Researcher: The target is a type II toxin-antitoxin system RelE/ParE family toxin from Maricaulis.

Target sequence: MKRVRWSSRAGRDMTEAHDFIAQDDADAALRMILTVESATEYLLTYPSMGRQGRLKNTRELVIPHLPYLIVYRSASSEVEILRLLHTSRDRSK

Starting nanobody, numbered sequentially along the chain: QVQLVESGGGLVRPGGSLRLSCAASGSIFSIRLMGWYRQAPGKQRELVARIFSFGFILYADSVKGRFTISRDNAKNAVYLQMNSLKPEDTAVYYCNAITVVGGITSYWGQGTQVTVSS

Computed backbone of the complex, before any changes:
């Protein structure tokens, strides 16, 4: 069965996003993680719903109602989450 | 509808190790994360470690590198391996589980005492 896998870099991105939000609102930081996780589960059904990414063989999914997107790629056995980026800051890189 | 049973606390000397266990029962398929909190006398309860159902892990800065959280999905259990214990780690440690069924609900165990002293 197809599974979602988080790269080490994406895990660090998630920790950094969580810690940034949690400085002001720990419940919001938790909701962000749960919202992102739910969006990645949707990619198991609809792996092409994200737009074509900047890197070869990647796609980007904007997370509804949050200033984040995920960079991912889909293969026959998994959806791999490569990055969690802030849409206004991290896109300049 | 989730019951949590903690074990593994005790008295240990500084530098020692303990392993805490928390077993979940009941409506376990709705659990999205489990974790450990601790409360020292006169202090607020604080997060120690969390592990999400998809594998993501968070640690408090004060325990990074010394504590390791892990999960056994077959047993519906989480563990906290505590190494290099310090007197400052003395607290009641609580297991916590979060479910999302229409809303976020938090469940707590009864706590297990960890005492680090000479």
């Amino acid at each position: 069965m197809k599974r979602v896998r988080w790269s080490s870099r994406a895990g660090r991105d998630m920790t950094e996003a969580h810690d940034f939000i949690a400085q002001d609102d720990a419940d919001a930081a938790l909701r962000m993680i749960l919202t992102v996780e739910s969006a990645t589960e949707y990619l198991l059904t609809y792996p092409s719903m994200g737009r074509q990414g900047r890197l070869k063989n990647t796609r980007e999914l904007v997370i509804p109602h949050l200033p984040y997107l995920i960079v991912y790629r889909s293969a026959s056995s998994e959806v791999e989450i490569l990055r969690l980026l802030h849409t206004s800051r991290d896109r300049s890189k | 509808q989730v019951q949590l049973v903690e074990s593994g606390g005790g008295l240990v000397r500084p530098g020692g190790s303990l392993r805490l266990s928390c077993a979940a029962s009941g409506s376990i398929f709705s659990i999205r994360l489990m974790g450990w909190y601790r409360q020292a006398p006169g202090k607020q309860r604080e997060l120690v470690a969390r592990i999400f159902s998809f594998g993501f892990i968070l640690y408090a800065d004060s325990v990074k590198g010394r504590f390791t959280i892990s999960r056994d999905n077959a047993k519906n259990a989480v563990y906290l391996q505590m190494n290099s214990l310090k007197p400052e780690d003395t607290a009641v440690y609580y297991c916590n589980a979060i479910t999302v069924v229409g809303g976020i609900t938090s469940y707590w165990g009864q706590g297990t005492q960890v005492t680090v002293s000479s």

The structures and the changes in binding are all computed predictions, unconfirmed by measurement.

What does F52L do in the binder's CDR2?

Modeller: F52L is expected to reduce affinity. In the parent sequence, F52 lies against a hydrophobic patch of target helix formed by L30, I33 and L34. The variant cannot be placed reliably on the target, so its contacts are unknown. Leucine is also hydrophobic, but it probably covers that patch less fully than a broad, flat ring.

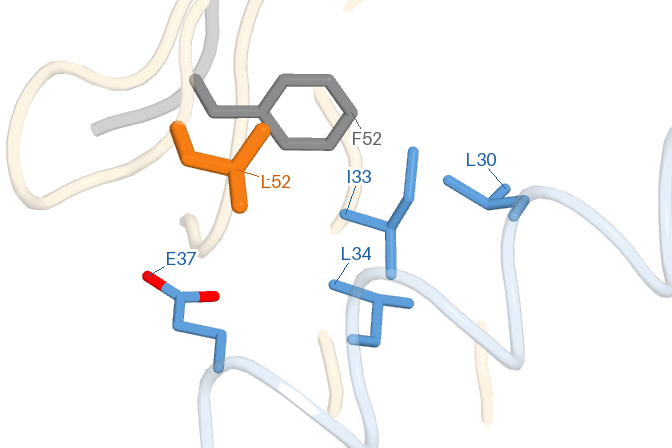
F52L is shown with the old side chain in gray, the new one in orange, and target L30, I33, L34 and E37 in blue. These views use one predicted model apiece and draw its polar contacts as dashes; the discussion ignores those that don't recur across predictions.

Researcher: What about F54Y, in the same loop?

Modeller: A large reduction in affinity is expected. Binder F54 rests against target W6, I33 and E37, and with tyrosine no dependable binding arrangement emerges. The edit adds only a hydroxyl, which suggests that the ring's tip has little spare room or nothing to satisfy a polar group.

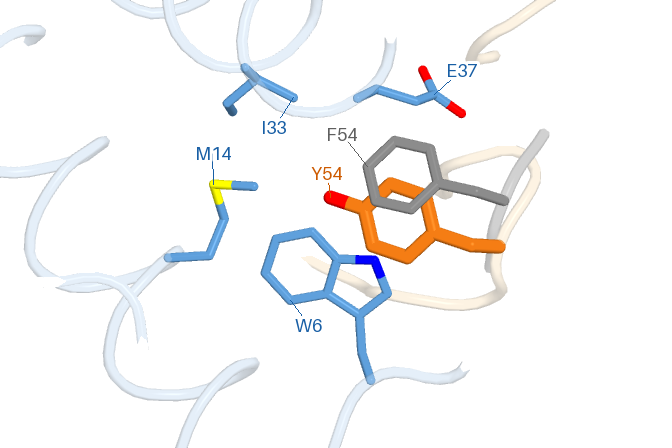
F54Y is shown beside target W6, M14, I33 and E37.

Researcher: And L58I, further along CDR2?

Modeller: Affinity is expected to stay about the same, so the parent sequence keeps L58. Both leucine and isoleucine lean on target H18. They match in size and hydrophobic character, and this contact seems indifferent to where the side chain branches.

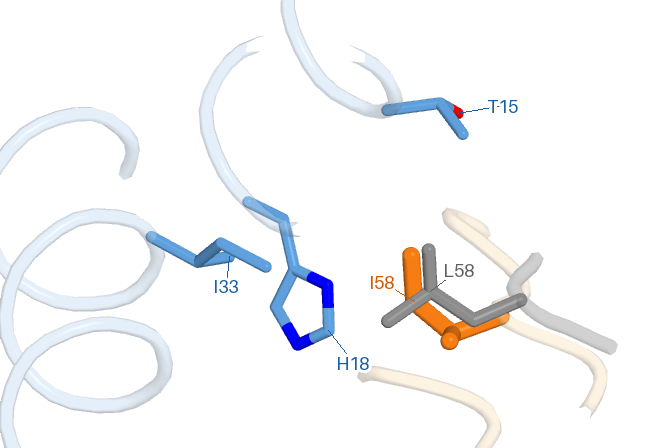
L58I appears with target T15, H18 and I33.

Researcher: R50Q removes a positive charge from CDR2. How does that variant fare?

Modeller: It is expected to leave affinity essentially unchanged and is not carried forward. Binder R50 only grazes target L30, and glutamine makes no lasting contact. Binder F54 also loses its contact with target W6, at no evident cost. The arginine's charge appears to contribute little.

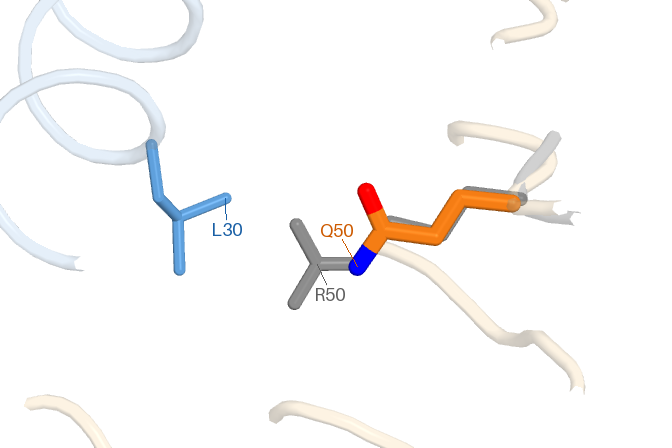
R50Q is drawn next to target L30.

Researcher: What happens with F56S, also in CDR2?

Modeller: F56S is expected to reduce affinity sharply. Binder F56 spans target G11, M14 and T15 on one helical stretch and I33 on another. Glycine has no side chain, so a ring can settle close to the helix there. The variant's position is uncertain, but small, polar serine would presumably leave most of that surface uncovered.

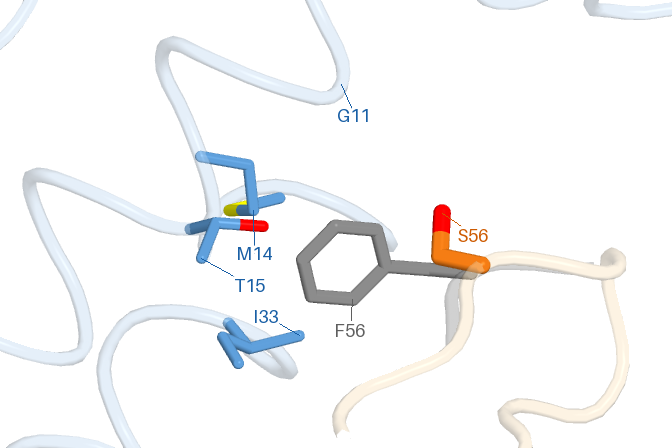
The F56S variant is laid onto the parent sequence's pose, with target G11, M14, T15 and I33.

Researcher: Back at binder position 52, what does F52V give?

Modeller: Valine there is expected to reduce affinity. No trustworthy complex is available to compare with the ring's contacts on target L30, I33 and L34. As with leucine, the likely explanation is that a smaller hydrophobic side chain has suitable chemistry but too little reach.

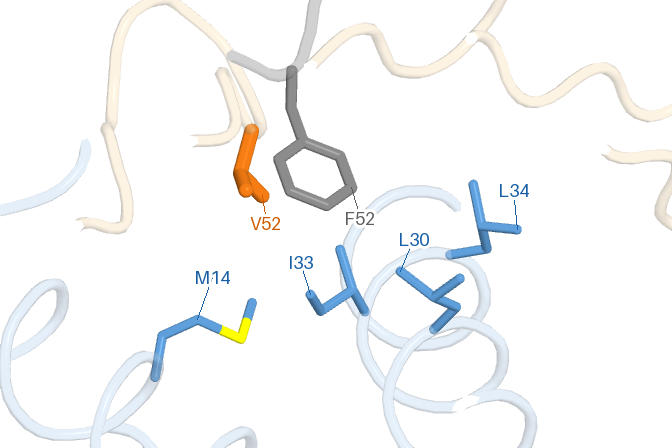
F52V is shown among target M14, L30, I33 and L34.

Researcher: And F56I?

Modeller: Reduced affinity is expected, though the loss is smaller than with serine. The prediction does not settle how this variant sits. Isoleucine may preserve some hydrophobic contact without matching the ring's spread across target G11, M14, T15 and I33.

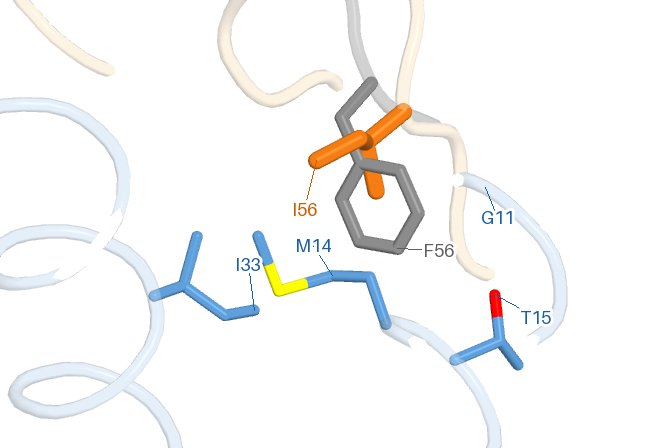
The F56I variant is superimposed on the parent sequence's pose, beside target G11, M14, T15 and I33.

Researcher: What does L33V do in the binder's CDR1?

Modeller: L33V is expected to enhance affinity greatly, and this variant becomes the parent sequence. The binder's leucine presses on target L30, whereas valine only brushes target L30 and L34. Meanwhile, I98 and I104 in the binder's CDR3 both gain contact with target L30. One reading is that the longer side chain gets in the way, and trimming it lets CDR3 close against the helix.

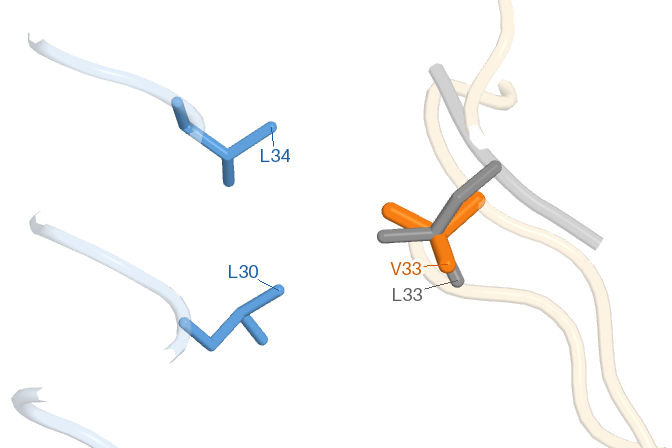
Binder L33V is shown with target L30 and L34.

Researcher: With V33 in place, what about F54L?

Modeller: That edit is expected to reduce affinity. The ring's contacts with target W6, I33 and E37 give way to leucine lying against target E37 and E41, with a backbone hydrogen bond to E37. Binder F52 also picks up target E37. These additions around acidic residues apparently fail to repay the lost hydrophobic contact with W6 and I33.

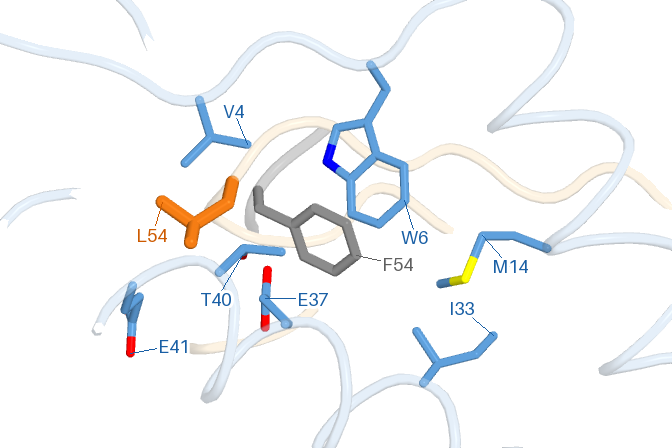
F54L appears with target V4, W6, M14, I33, E37, T40 and E41.

Researcher: How does S53L, between the binder's F52 and F54, turn out?

Modeller: S53L is expected to reduce affinity. Neither serine nor leucine stays in touch with the target. Elsewhere, binder R32 gains a salt bridge to target E41, while binder I104 loses target L30. The edit may shift the loops indirectly, but the contacts give no clear explanation.

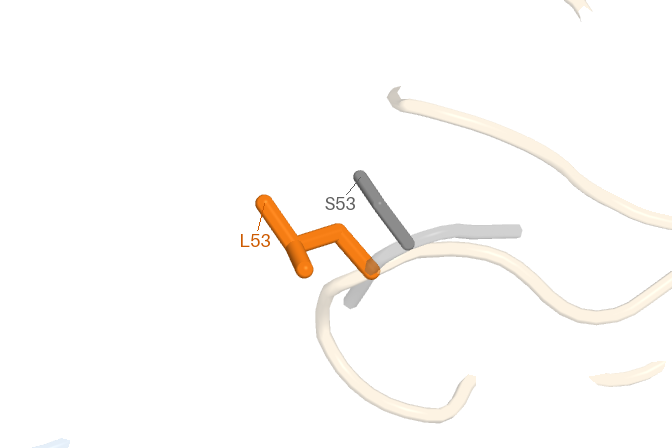
S53L is shown with no target residue near enough to draw.

Researcher: What if the side chain at 52 is removed, with F52G?

Modeller: Affinity is expected to fall steeply, and the variant has no reliable placement. Glycine offers no side chain to cover target L30, I33 and L34, and it may also loosen CDR2. The milder losses with leucine and valine fit the idea that partial hydrophobic cover is worth more than none.

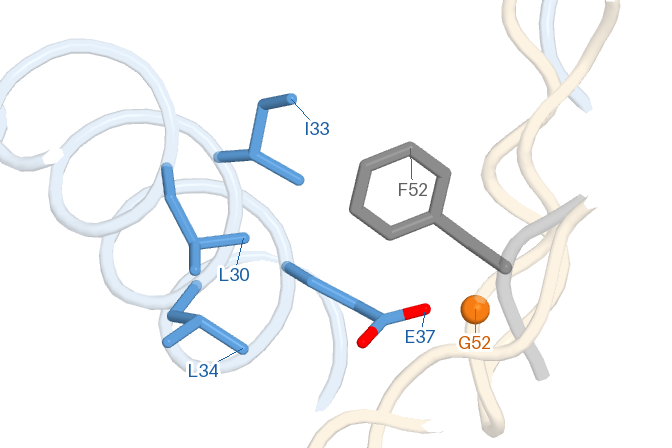
F52G is drawn against target L30, I33, L34 and E37.

Researcher: I57K puts a charge into CDR2. What follows?

Modeller: No appreciable change in affinity is expected, and the parent sequence keeps I57. Neither residue engages the target steadily, which probably explains why such different chemistry is tolerated. Binder F54 gains target M14, while binder I98 and I104 lose target L30, so those CDR3 contacts alone may not account for the effect of L33V.

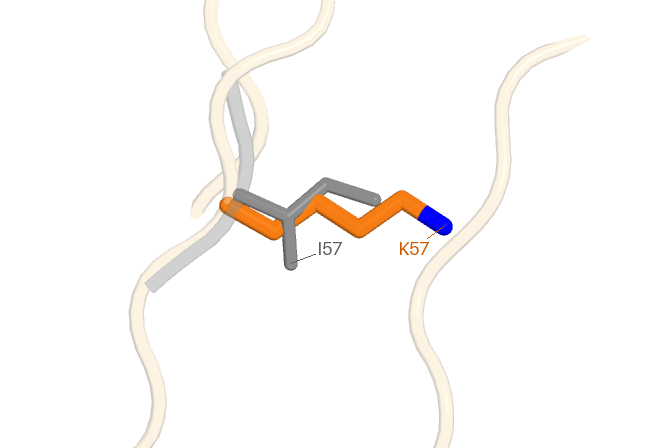
I57K is shown without target residues, as none lies close enough.

Researcher: What about V33A in the binder?

Modeller: V33A is expected to enhance affinity, and it is carried forward into the parent sequence. Valine's faint contacts with target L30 and L34 disappear, and alanine makes no persistent ones, so no new contact explains the gain. The trend from leucine through valine to alanine suggests that less bulk here helps the neighbouring side chains seat on the helix.

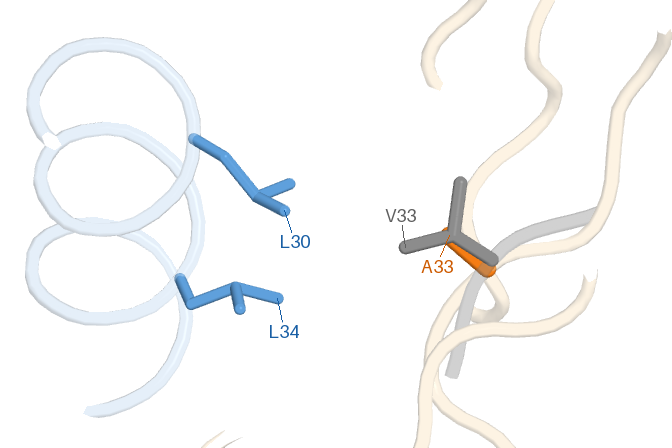
Binder V33A appears beside target L30 and L34.

Researcher: On that background, what does F52K do?

Modeller: It is expected to reduce affinity severely. The phenylalanine still covers target L30, I33 and L34 in the parent sequence, while the lysine variant's arrangement is unresolved. Burying a charge against that patch would probably be costly, even with the target's acidic E37 nearby.

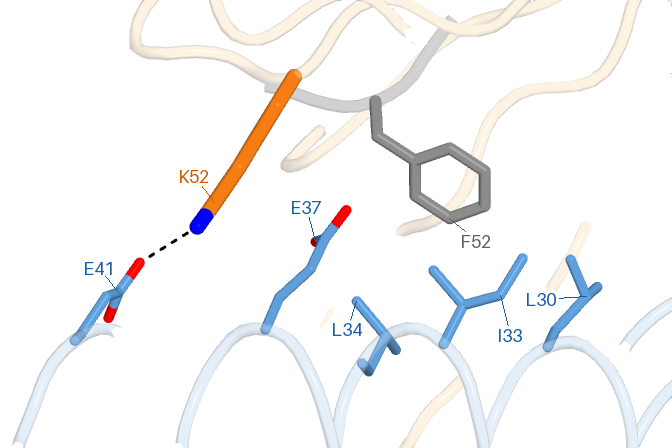
F52K is shown with target L30, I33, L34, E37 and E41.

Researcher: And L58Y?

Modeller: A large drop in affinity is expected. Binder L58 now touches target T15 and H18, and tyrosine retains only H18. Binder F56 loses target G11 and gains H18, binder R50 settles on target L30, and binder K64 forms a salt bridge with target D19. The bulkier residue may push F56 out of its close fit, a cost the new contacts do not seem to offset.

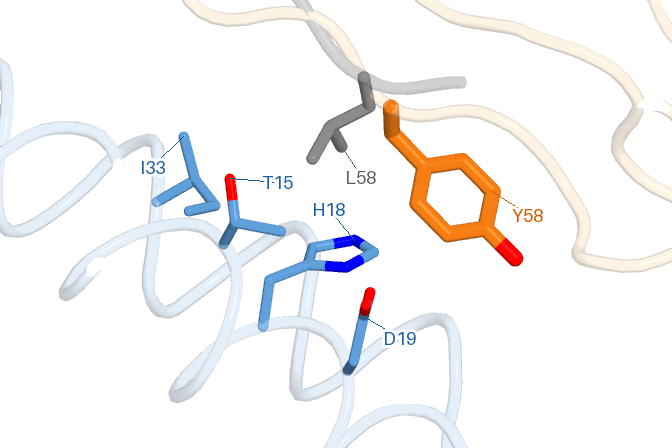
L58Y is drawn with target T15, H18, D19 and I33.

Researcher: How does F52Y fare?

Modeller: Tyrosine is expected to reduce affinity. It meets the same target residues as phenylalanine, L30, I33 and L34, so the contacts do not explain the loss. Its hydroxyl may be partly buried in these nonpolar surroundings without a hydrogen-bonding partner.

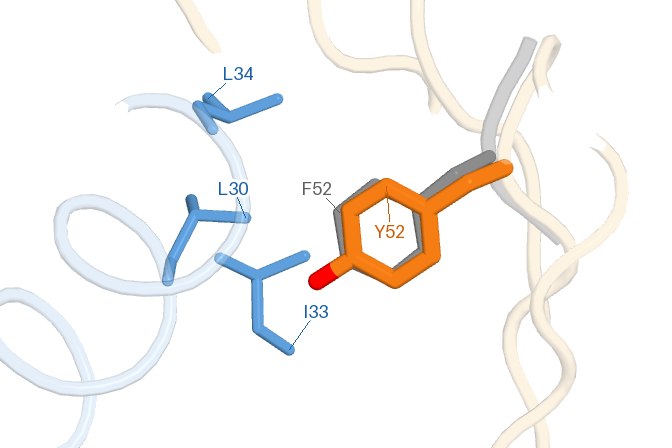
F52Y appears against target L30, I33 and L34.

Researcher: Which design is best overall?

Modeller: It is the starting nanobody with L33A, reached through L33V and then V33A. That single difference is expected to enhance affinity greatly over the start, although the predicted interface is only moderately confident.

Final sequence: QVQLVESGGGLVRPGGSLRLSCAASGSIFSIRAMGWYRQAPGKQRELVARIFSFGFILYADSVKGRFTISRDNAKNAVYLQMNSLKPEDTAVYYCNAITVVGGITSYWGQGTQVTVSS

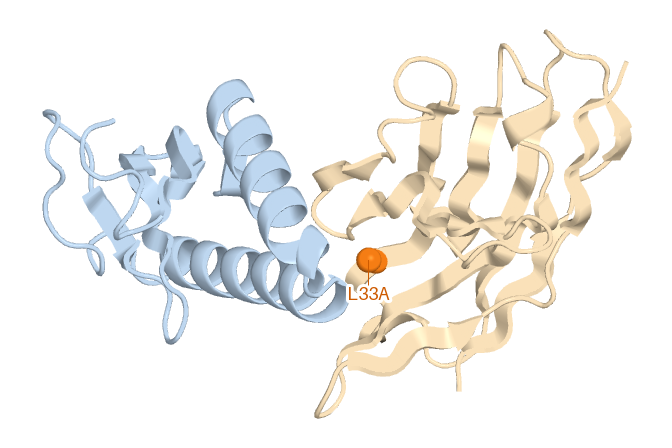
The whole final complex shows the target in pale blue and the binder in pale orange, with the L33A side chain as orange spheres.

Researcher: What does this target want from a binder?

Modeller: The predictions favor closely fitted hydrophobic cover of its helices, led by phenylalanines in CDR2. Binder F52 covers target L30, I33 and L34; F54 meets target W6, M14, I33 and E37; and F56 lies over target G11, M14, T15 and I33. Every replacement tried at these positions is expected to reduce affinity, including tyrosine at 52 and 54.

Around that core, the predictions favor a medium aliphatic side chain at binder position 58, against target H18, and a small one at binder position 33, where alanine does best of those tried. Binder R32 rests on target L34 and forms a salt bridge with target E37, while I98 reaches target L30 and I104 meets target L30, R31 and L34. No variant edits R32, I98 or I104, so their preferences remain open. Binder positions 50 and 57 tolerate glutamine and lysine respectively.

The predictions argue against shrinking the core rings, adding polarity or charge in their place, or putting extra bulk at binder positions 33, 53 and 58. An added salt bridge or hydrogen bond is no assurance of better predicted affinity when hydrophobic contacts are lost along the way.